Q: What is the target?

A: An HTH cro/C1-type domain-containing protein from Kocuria, possibly just one domain of it.

Q: The target sequence is MAERARLFALNLRAAAGSRTLRELGALTGVDHTALSRILDGHVWPDGYTIARLEVRLGVSLWPPYEE

The starting binder, a nanobody, is QVQLVESGGGPVEAGGSLRLSCAASGRTSSIIFMAWFRQAPGKEREFLSVLHWSSGVSSIADSVKGRFTMSRDPAKITVYLQMNGLKPEDTAVYYCAAIRSGFLTRLRTPSSYDDWGQGTQVTVSS

A model of the two together, with the target as the first chain:
């Protein structure tokens, strides 16, 4: 559980590339302040927010839960 | 393992509209993402849209944003592509595809997709 959430944040940092938080927010529709907190580990996003990030960035960010 | 069947294609006048459907069957509980692609003669498959199945959240390629929208019906296990303001340049075979394993997968890349439909022809006349 915690390890998968850590992997999500790492994947999000990688997918963001050189974009600013404001650019990432504009692309994904997630507020840049919320993005900052997610990347810093202060806030865990809900499933809707995760899906929005994934489809708008064009990459899966959350590993499937194994059995 | 997942079977996809597209329908709703056909001839249409420029400026017209079509709604494509893609019905899924088989191990549909394994679907994570569904997408629409198209392929014009002599061209590579072009990404159009992707939808996260369980949430219904979707994204549309910039080239068709404002004209095309993607949606789903979970009861029928079906995704749709609503196409408005059609142009002759939209003439192509339209494909539905599904991802069943989503870890670190590029959603806009055809090789990431596990299952593909047969395609449905859309022909836009001027």
């Amino acid at each position: 559980m915690a390890e998968r959430a850590r992997l999500f944040a790492l994947n999000l940092r990688a997918a963001a590339g050189s974009r600013t938080l404001r650019e990432l927010g504009a692309l994904t529709g997630v507020d840049h302040t919320a993005l900052s907190r997610i990347l810093d580990g202060h806030v865990w996003p809900d499933g809707y927010t995760i899906a929005r990030l994934e489809v708008r960035l064009g990459v899966s960010l959350w590993p499937p839960y194994e059995e | 393992q997942v079977q996809l069947v597209e329908s709703g294609g056909g001839p249409v006048e420029a400026g017209g509209s079509l709604r494509l459907s893609c019905a899924a069957s088989g191990r549909t509980s394994s679907i994570i993402f569904m997408a629409w692609f198209r392929q014009a003669p002599g061209k590579e498959r072009e990404f159009l849209s992707v939808l996260h199945w369980s949430s219904g959240v979707s994204s549309i390629a910039d080239s068709v944003k404002g004209r095309f929208t993607m949606s789903r019906d979970p009861a029928k296990i079906t995704v749709y592509l609503q196409m408005n303001g059609l142009k002759p340049e939209d003439t192509a075979v339209y494909y539905c595809a599904a991802i069943r394993s989503g870890f670190l997968t590029r959603l806009r890349t055809p090789s990431s997709y596990d299952d593909w439909g047969q395609g449905t022809q859309v022909t836009v006349s001027s």

Where is the site?

A: On the target's helix from Gly47 to Leu57 and the loop that follows. CDR1 and CDR2 face the helix, while CDR3 follows the loop. Numbering is sequential along each chain, with no antibody scheme. Every verdict on binding comes from assessing the interface of a computed structure, and nothing is measured.

Q: Take H52K with R106P. The binder's His52, in CDR2, rests on target Ala51, while Arg106, in CDR3, grazes Gly58. Would this mutant lose grip?

A: No, its predicted grip tightens greatly, making it the running best. Lys52 keeps Ala51 and forms a salt bridge with target Glu54, while Pro106 remains peripheral. The charge pair is a likely reason, though proline may also stiffen CDR3.

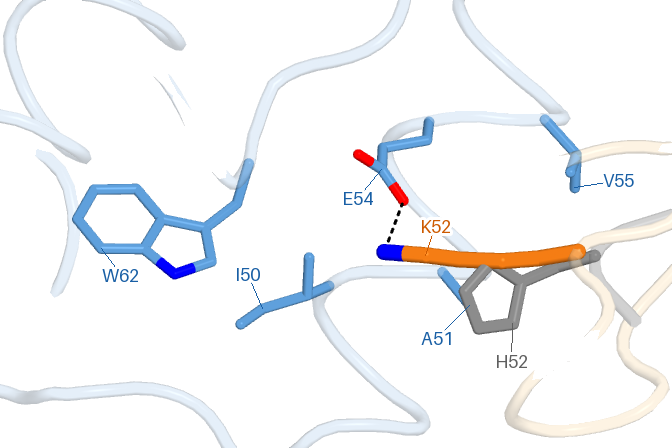
H52K near target Ala51 and Glu54, with the old side chain gray, the new one orange and target residues blue. These views use one predicted model apiece and draw its polar contacts as dashes; the description keeps to bonds found in a majority of the models.

Q: Consider S55N, F103S, T105L and L107T. Binder Ser55 grazes target Ala51, Phe103 lies against Asn11 and Pro64, Thr105 hydrogen-bonds to Ser60, and Leu107 covers Glu54 and Gly58 through Ser60. Do they help or hurt?

A: They hurt, by prediction. Asn55 bonds to target Gly47's backbone and Leu105 keeps the Ser60 bonds, but Ser103 makes only glancing contact and Thr107 loses Glu54 and Ser60. Reduced packing may be responsible.

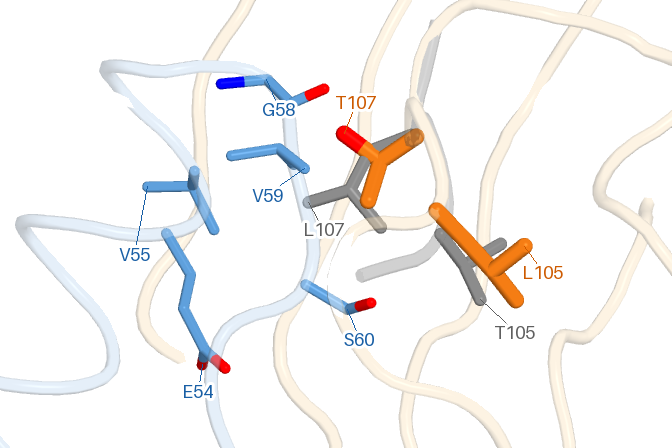
L107T and T105L near target Glu54, Gly58, Val59 and Ser60.

Q: Would F103S alone, removing the ring beside target Asn11 and Pro64, disrupt binding?

A: No, predicted binding looks undisturbed. Ser103 still meets Pro64, so the ring seems dispensable. The running best retains Phe103.

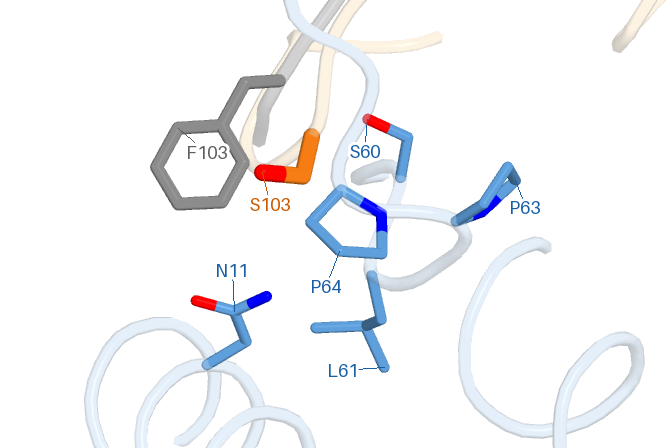
F103S near target Asn11, Pro63 and Pro64.

Q: Take K52Y, V57Q, S58W and P106L. Binder Lys52 pairs with target Glu54, Val57 nestles against Tyr48, Ala51 and Arg52, and Ser58 and Pro106 make light contact. Should I expect binding to stay intact or change?

A: Expect a large change for the worse. No reliable bound arrangement emerges. Losing the salt bridge and making a hydrophobic contact polar are both plausible causes.

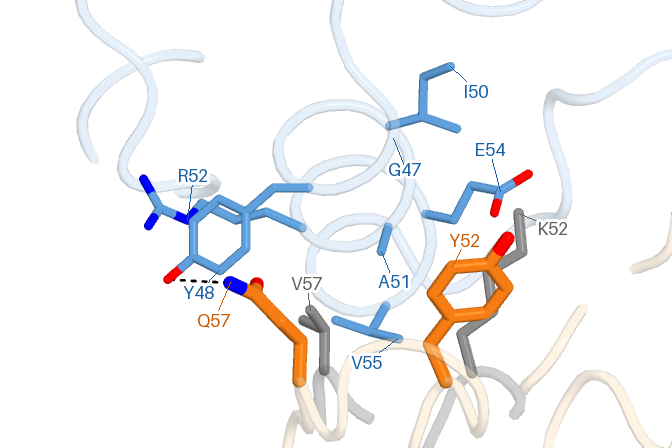
K52Y and V57Q near target Tyr48, Ala51, Arg52 and Glu54.

Q: For L104F with L107F, binder Leu104 sits against target Asn11 and Val59, and Leu107 spans Glu54 and the loop's start. Stronger or weaker?

A: Much weaker, as modelled, with the binder's placement uncertain. Rigid rings may not fit where the leucines do, though neither can be singled out.

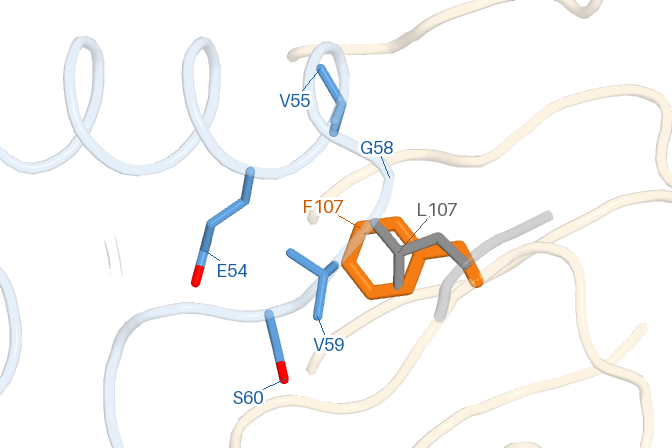
L107F near target Glu54, Gly58 and Val59.

Q: If F103G, deleting the side chain against target Asn11 and Pro64, were the only difference, would binding remain the same?

A: No, it is predicted to increase, and this becomes the running best. Gly103's backbone hydrogen-bonds to target Ser60, Pro63 and Pro64. Since serine brings no gain, glycine's flexibility probably lets the backbones approach.

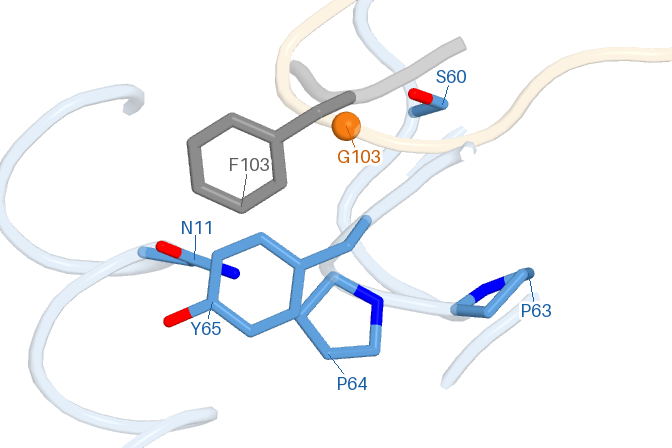
F103G near target Ser60, Pro63 and Pro64.

Q: Consider K52E, S59Y, P106V and L107F. Binder Lys52 holds target Glu54 and now Trp62's backbone, Ser59 meets Val55, Pro106 skims the loop, and Leu107 covers its start. Would the mutant lose grip?

A: Yes, its predicted grip loosens sharply, leaving no trustworthy complex. Glu52 would put a negative charge beside target Glu54, and the new rings may add crowding.

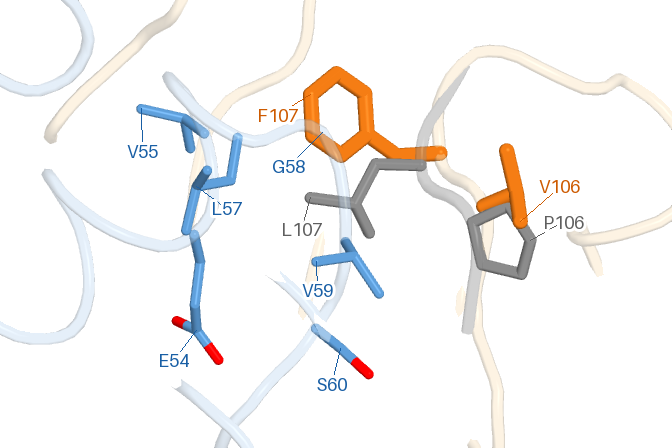
L107F and P106V, overlaid on the earlier design's pose, near target Glu54, Gly58 and Val59.

Q: Take K52H, S58T, T105V and R108F. Binder Lys52 makes the salt bridge, Ser58 grazes target Val55, Thr105 bonds to Ser60, and Arg108 bonds to the backbone of Val55 and Arg56. Help or hurt?

A: They hurt badly in the prediction. His52 keeps only Ala51, Thr58 stays peripheral, Val105 retains the backbone pairing, and Phe108 lies on Gly58 without arginine's bonds. The missing salt bridge is one suspect among several lost polar contacts.

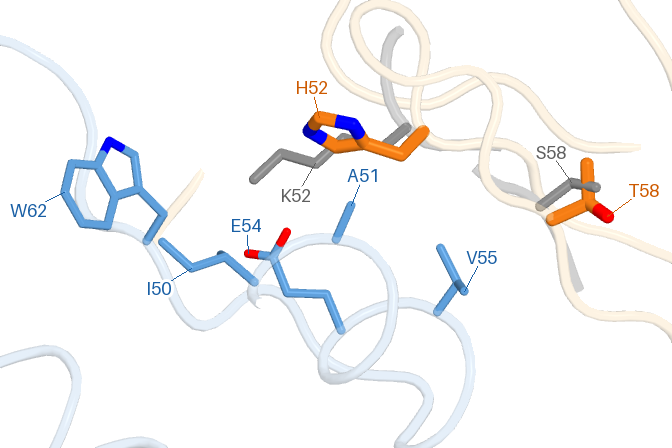
K52H and S58T near target Ala51, Glu54 and Val55.

Q: The binder's Phe33, in CDR1, leans on target Glu54 and Ser60. Would F33Y disrupt binding?

A: Yes, predicted binding suffers. Tyr33 keeps both contacts and adds a hydrogen bond to Glu54, so the contacts don't explain the decline.

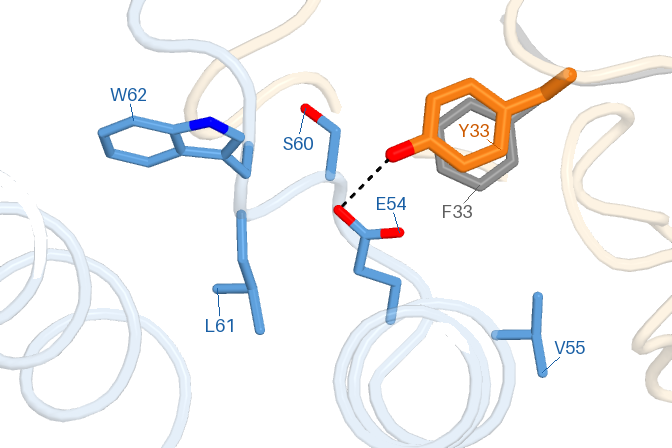
F33Y near target Glu54 and Ser60.

Q: Should I expect L104H, replacing the leucine against target Asn11 and Val59, to leave binding intact or change it?

A: Expect it to change for the worse. His104 hydrogen-bonds to Asn11 but loses Val59. A polar side chain may be a poor neighbor for that valine.

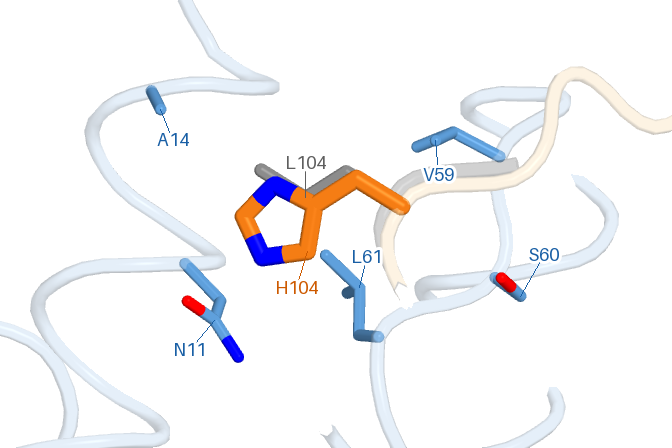
L104H near target Asn11 and Val59.

Q: With F33A and S58N, the binder gives up its ring on target Glu54 and Ser60 and a serine brushing Val55. Stronger or weaker?

A: Far weaker, by prediction. Ala33 has no lasting contact, Asn58 only brushes Val55, and binder Thr105 loses a bond to Ser60. The gap left by the ring is the likelier cause.

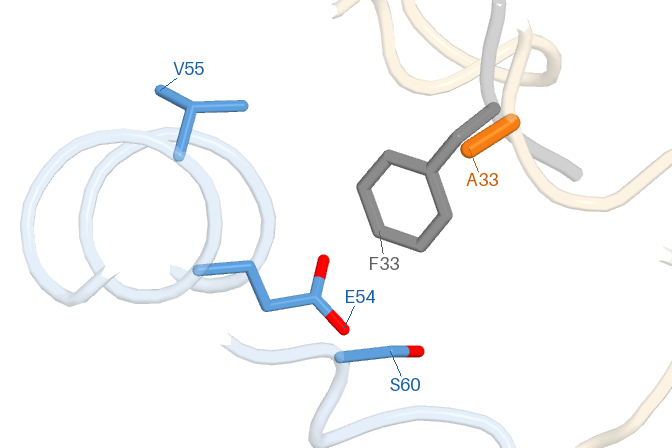
F33A near target Glu54, Val55 and Ser60.

Q: If L104G alone removed the side chain on target Asn11 and Val59, would binding remain the same?

A: Yes, about the same in the model, so Leu104 stays in the running best. Gly104 bonds to target Ser60 through its backbone, perhaps offsetting the lost packing.

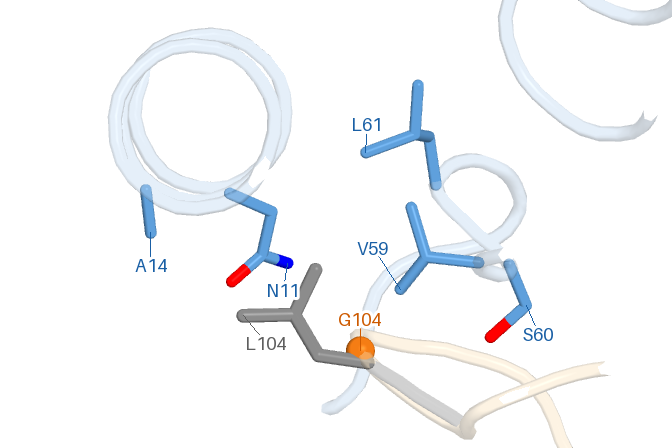
L104G near target Asn11, Val59 and Ser60.

Q: Consider V57I with L107T. Binder Val57 contacts target Tyr48, Ala51 and Arg52, while Leu107 reaches from Glu54 to Ser60. Would this mutant lose grip?

A: Yes, its computed grip loosens greatly. Ile57 keeps the same partners, while Thr107 adds a bond to Gly58 but loses Glu54 and Ser60. Leucine's nonpolar reach probably matters, though isoleucine could also crowd the helix.

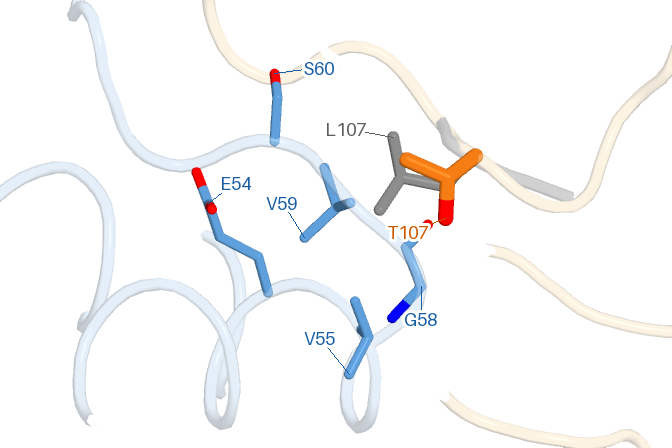
L107T near target Glu54, Gly58 and Ser60.

Q: Do S58A and L104S help or hurt? Binder Ser58 skims target Val55, and Leu104 rests on Asn11 and Val59.

A: They are predicted to hurt. Ala58 still skims Val55, and Ser104 only grazes its neighbors. Serine may offer neither leucine's packing nor glycine's backbone freedom.

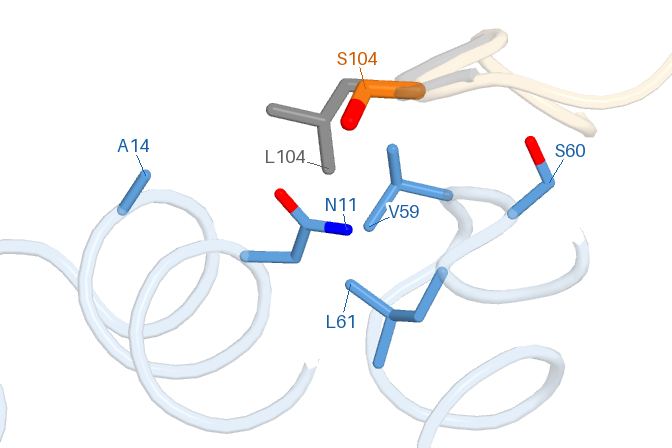
L104S near target Asn11, Val59 and Ser60.

Q: Would F33Q, replacing the ring on target Glu54 and Ser60, disrupt binding?

A: Yes, modelled binding declines. Gln33 hydrogen-bonds to Glu54, but the packing disappears, as does one bond from binder Thr105 to Ser60. A polar contact seems a poor substitute for the ring.

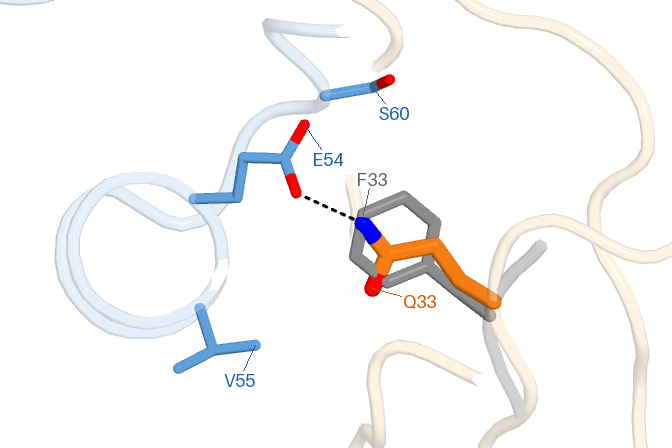
F33Q near target Glu54 and Ser60.

Q: Binder Gly102 lightly touches target Ser60, Pro63, Tyr65 and Glu66. Should I expect G102R to leave binding intact or change it?

A: Expect a severe change for the worse. Arg102 finds no stable partner, even with Glu66 nearby. Binder Ile32 and Gly103 lose target Pro63, and Lys52 loses Trp62, suggesting that the bulk displaces the loop.

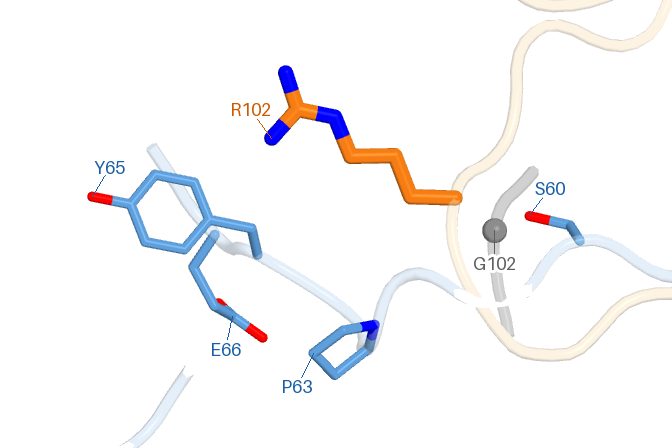
G102R near target Pro63, Tyr65 and Glu66.

Q: Take F33Y, S55P, L104G and R108F. Binder Phe33 leans on target Glu54 and Ser60, Ser55 grazes Ala51, Leu104 meets Asn11 and Val59, and Arg108 bonds to the helix's end. Stronger or weaker?

A: Stronger, by prediction, and all four enter the running best. Tyr33 hydrogen-bonds to both Glu54 and Ser60, Pro55 settles against Tyr48 and Ala51, Gly104 pairs with Ser60's backbone, and Phe108 covers Leu57 and Gly58. The added nonpolar contact may outweigh lost contacts at target Trp62 and Pro63. Alone, F33Y hurts and L104G is neutral, so the gain apparently depends on the other mutations or on the combination.

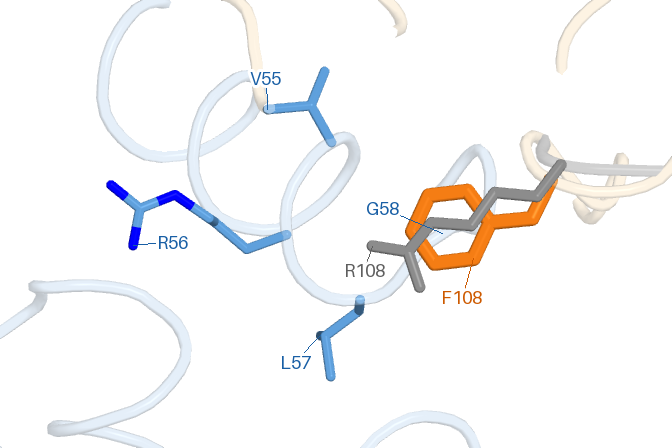
R108F near target Arg56, Leu57 and Gly58.

Q: Consider Y33F, P55V, G103F and G104L. Binder Tyr33 bonds to target Glu54 and Ser60, Pro55 rests on Tyr48 and Ala51, and both glycines bond to Ser60. With only these differences, would binding remain the same?

A: No, it is predicted to decrease. Phe103 and Leu104 gain packing around target Asn11, but Phe33 and Phe103 make no hydrogen bonds, and Val55 loses Tyr48. Those losses probably outweigh the gains.

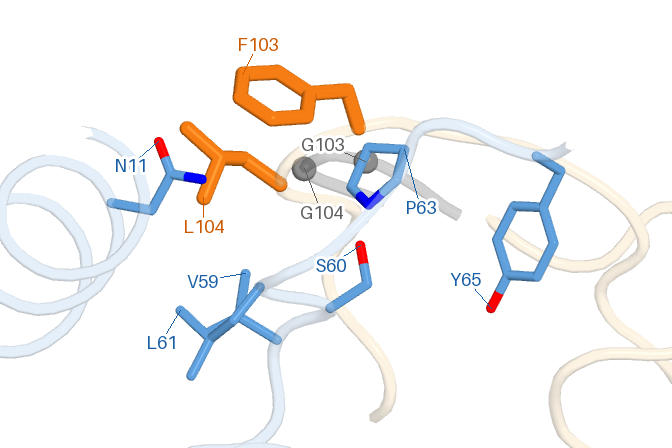
G103F and G104L near target Asn11, Ser60 and Pro63.

Q: Take V50M, P55Y, L107H and F108Q. Binder Val50 touches target Val55, Pro55 meets Tyr48 and Ala51, and Leu107 and Phe108 cover the turn around Gly58. Would the mutant lose grip?

A: Yes, its predicted grip loosens drastically, and no dependable placement remains. Two nonpolar contacts turn polar and two compact residues grow, and either could be responsible.

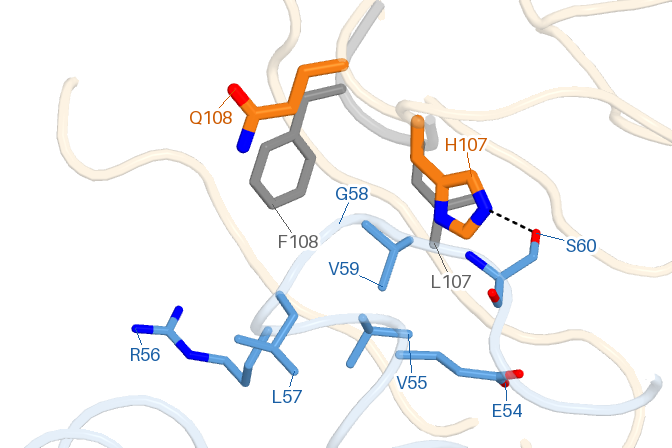
L107H and F108Q near target Leu57, Gly58 and Val59.

Q: Which design is best overall?

A: The one carrying F33Y, H52K, S55P, F103G, L104G, R106P and R108F. Its interface is confidently modelled, and its predicted binding is far better than the starting design's.

Its sequence is QVQLVESGGGPVEAGGSLRLSCAASGRTSSIIYMAWFRQAPGKEREFLSVLKWSPGVSSIADSVKGRFTMSRDPAKITVYLQMNGLKPEDTAVYYCAAIRSGGGTPLFTPSSYDDWGQGTQVTVSS

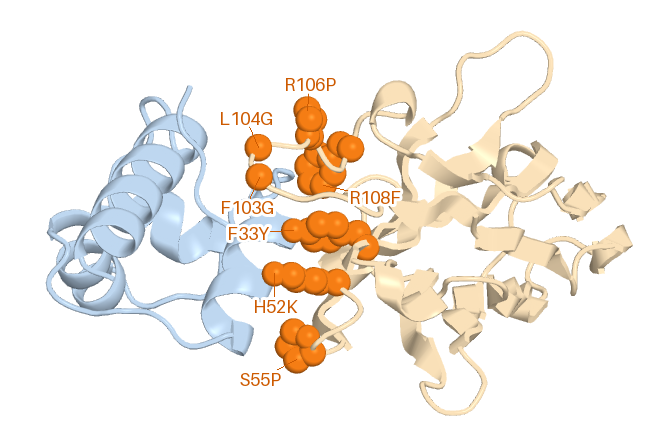
The final complex, with the target pale blue, the binder pale orange and side chains that differ from the start as orange spheres.

Q: What does this target want from a binder?

A: Along the helix, the predictions favor lysine at binder position 52 to pair with target Glu54, and an aromatic ring at 33, with tyrosine succeeding only in combination. Compact nonpolar residues at 50, 55 and 57 suit target Val55, Tyr48 and Ala51.

Along the loop, they favor glycines at binder 102 and 103, with glycine or leucine at 104, letting the backbone through Thr105 bond to target Ser60. Leu107 and Phe108 cover the turn around target Gly58. Every mutant replacing Leu107 or Lys52 fares worse, though each carries other mutations too.

The predictions argue against bulk at 102, polar side chains at 104, losing the ring at 33, and trading nonpolar packing for a side-chain hydrogen bond.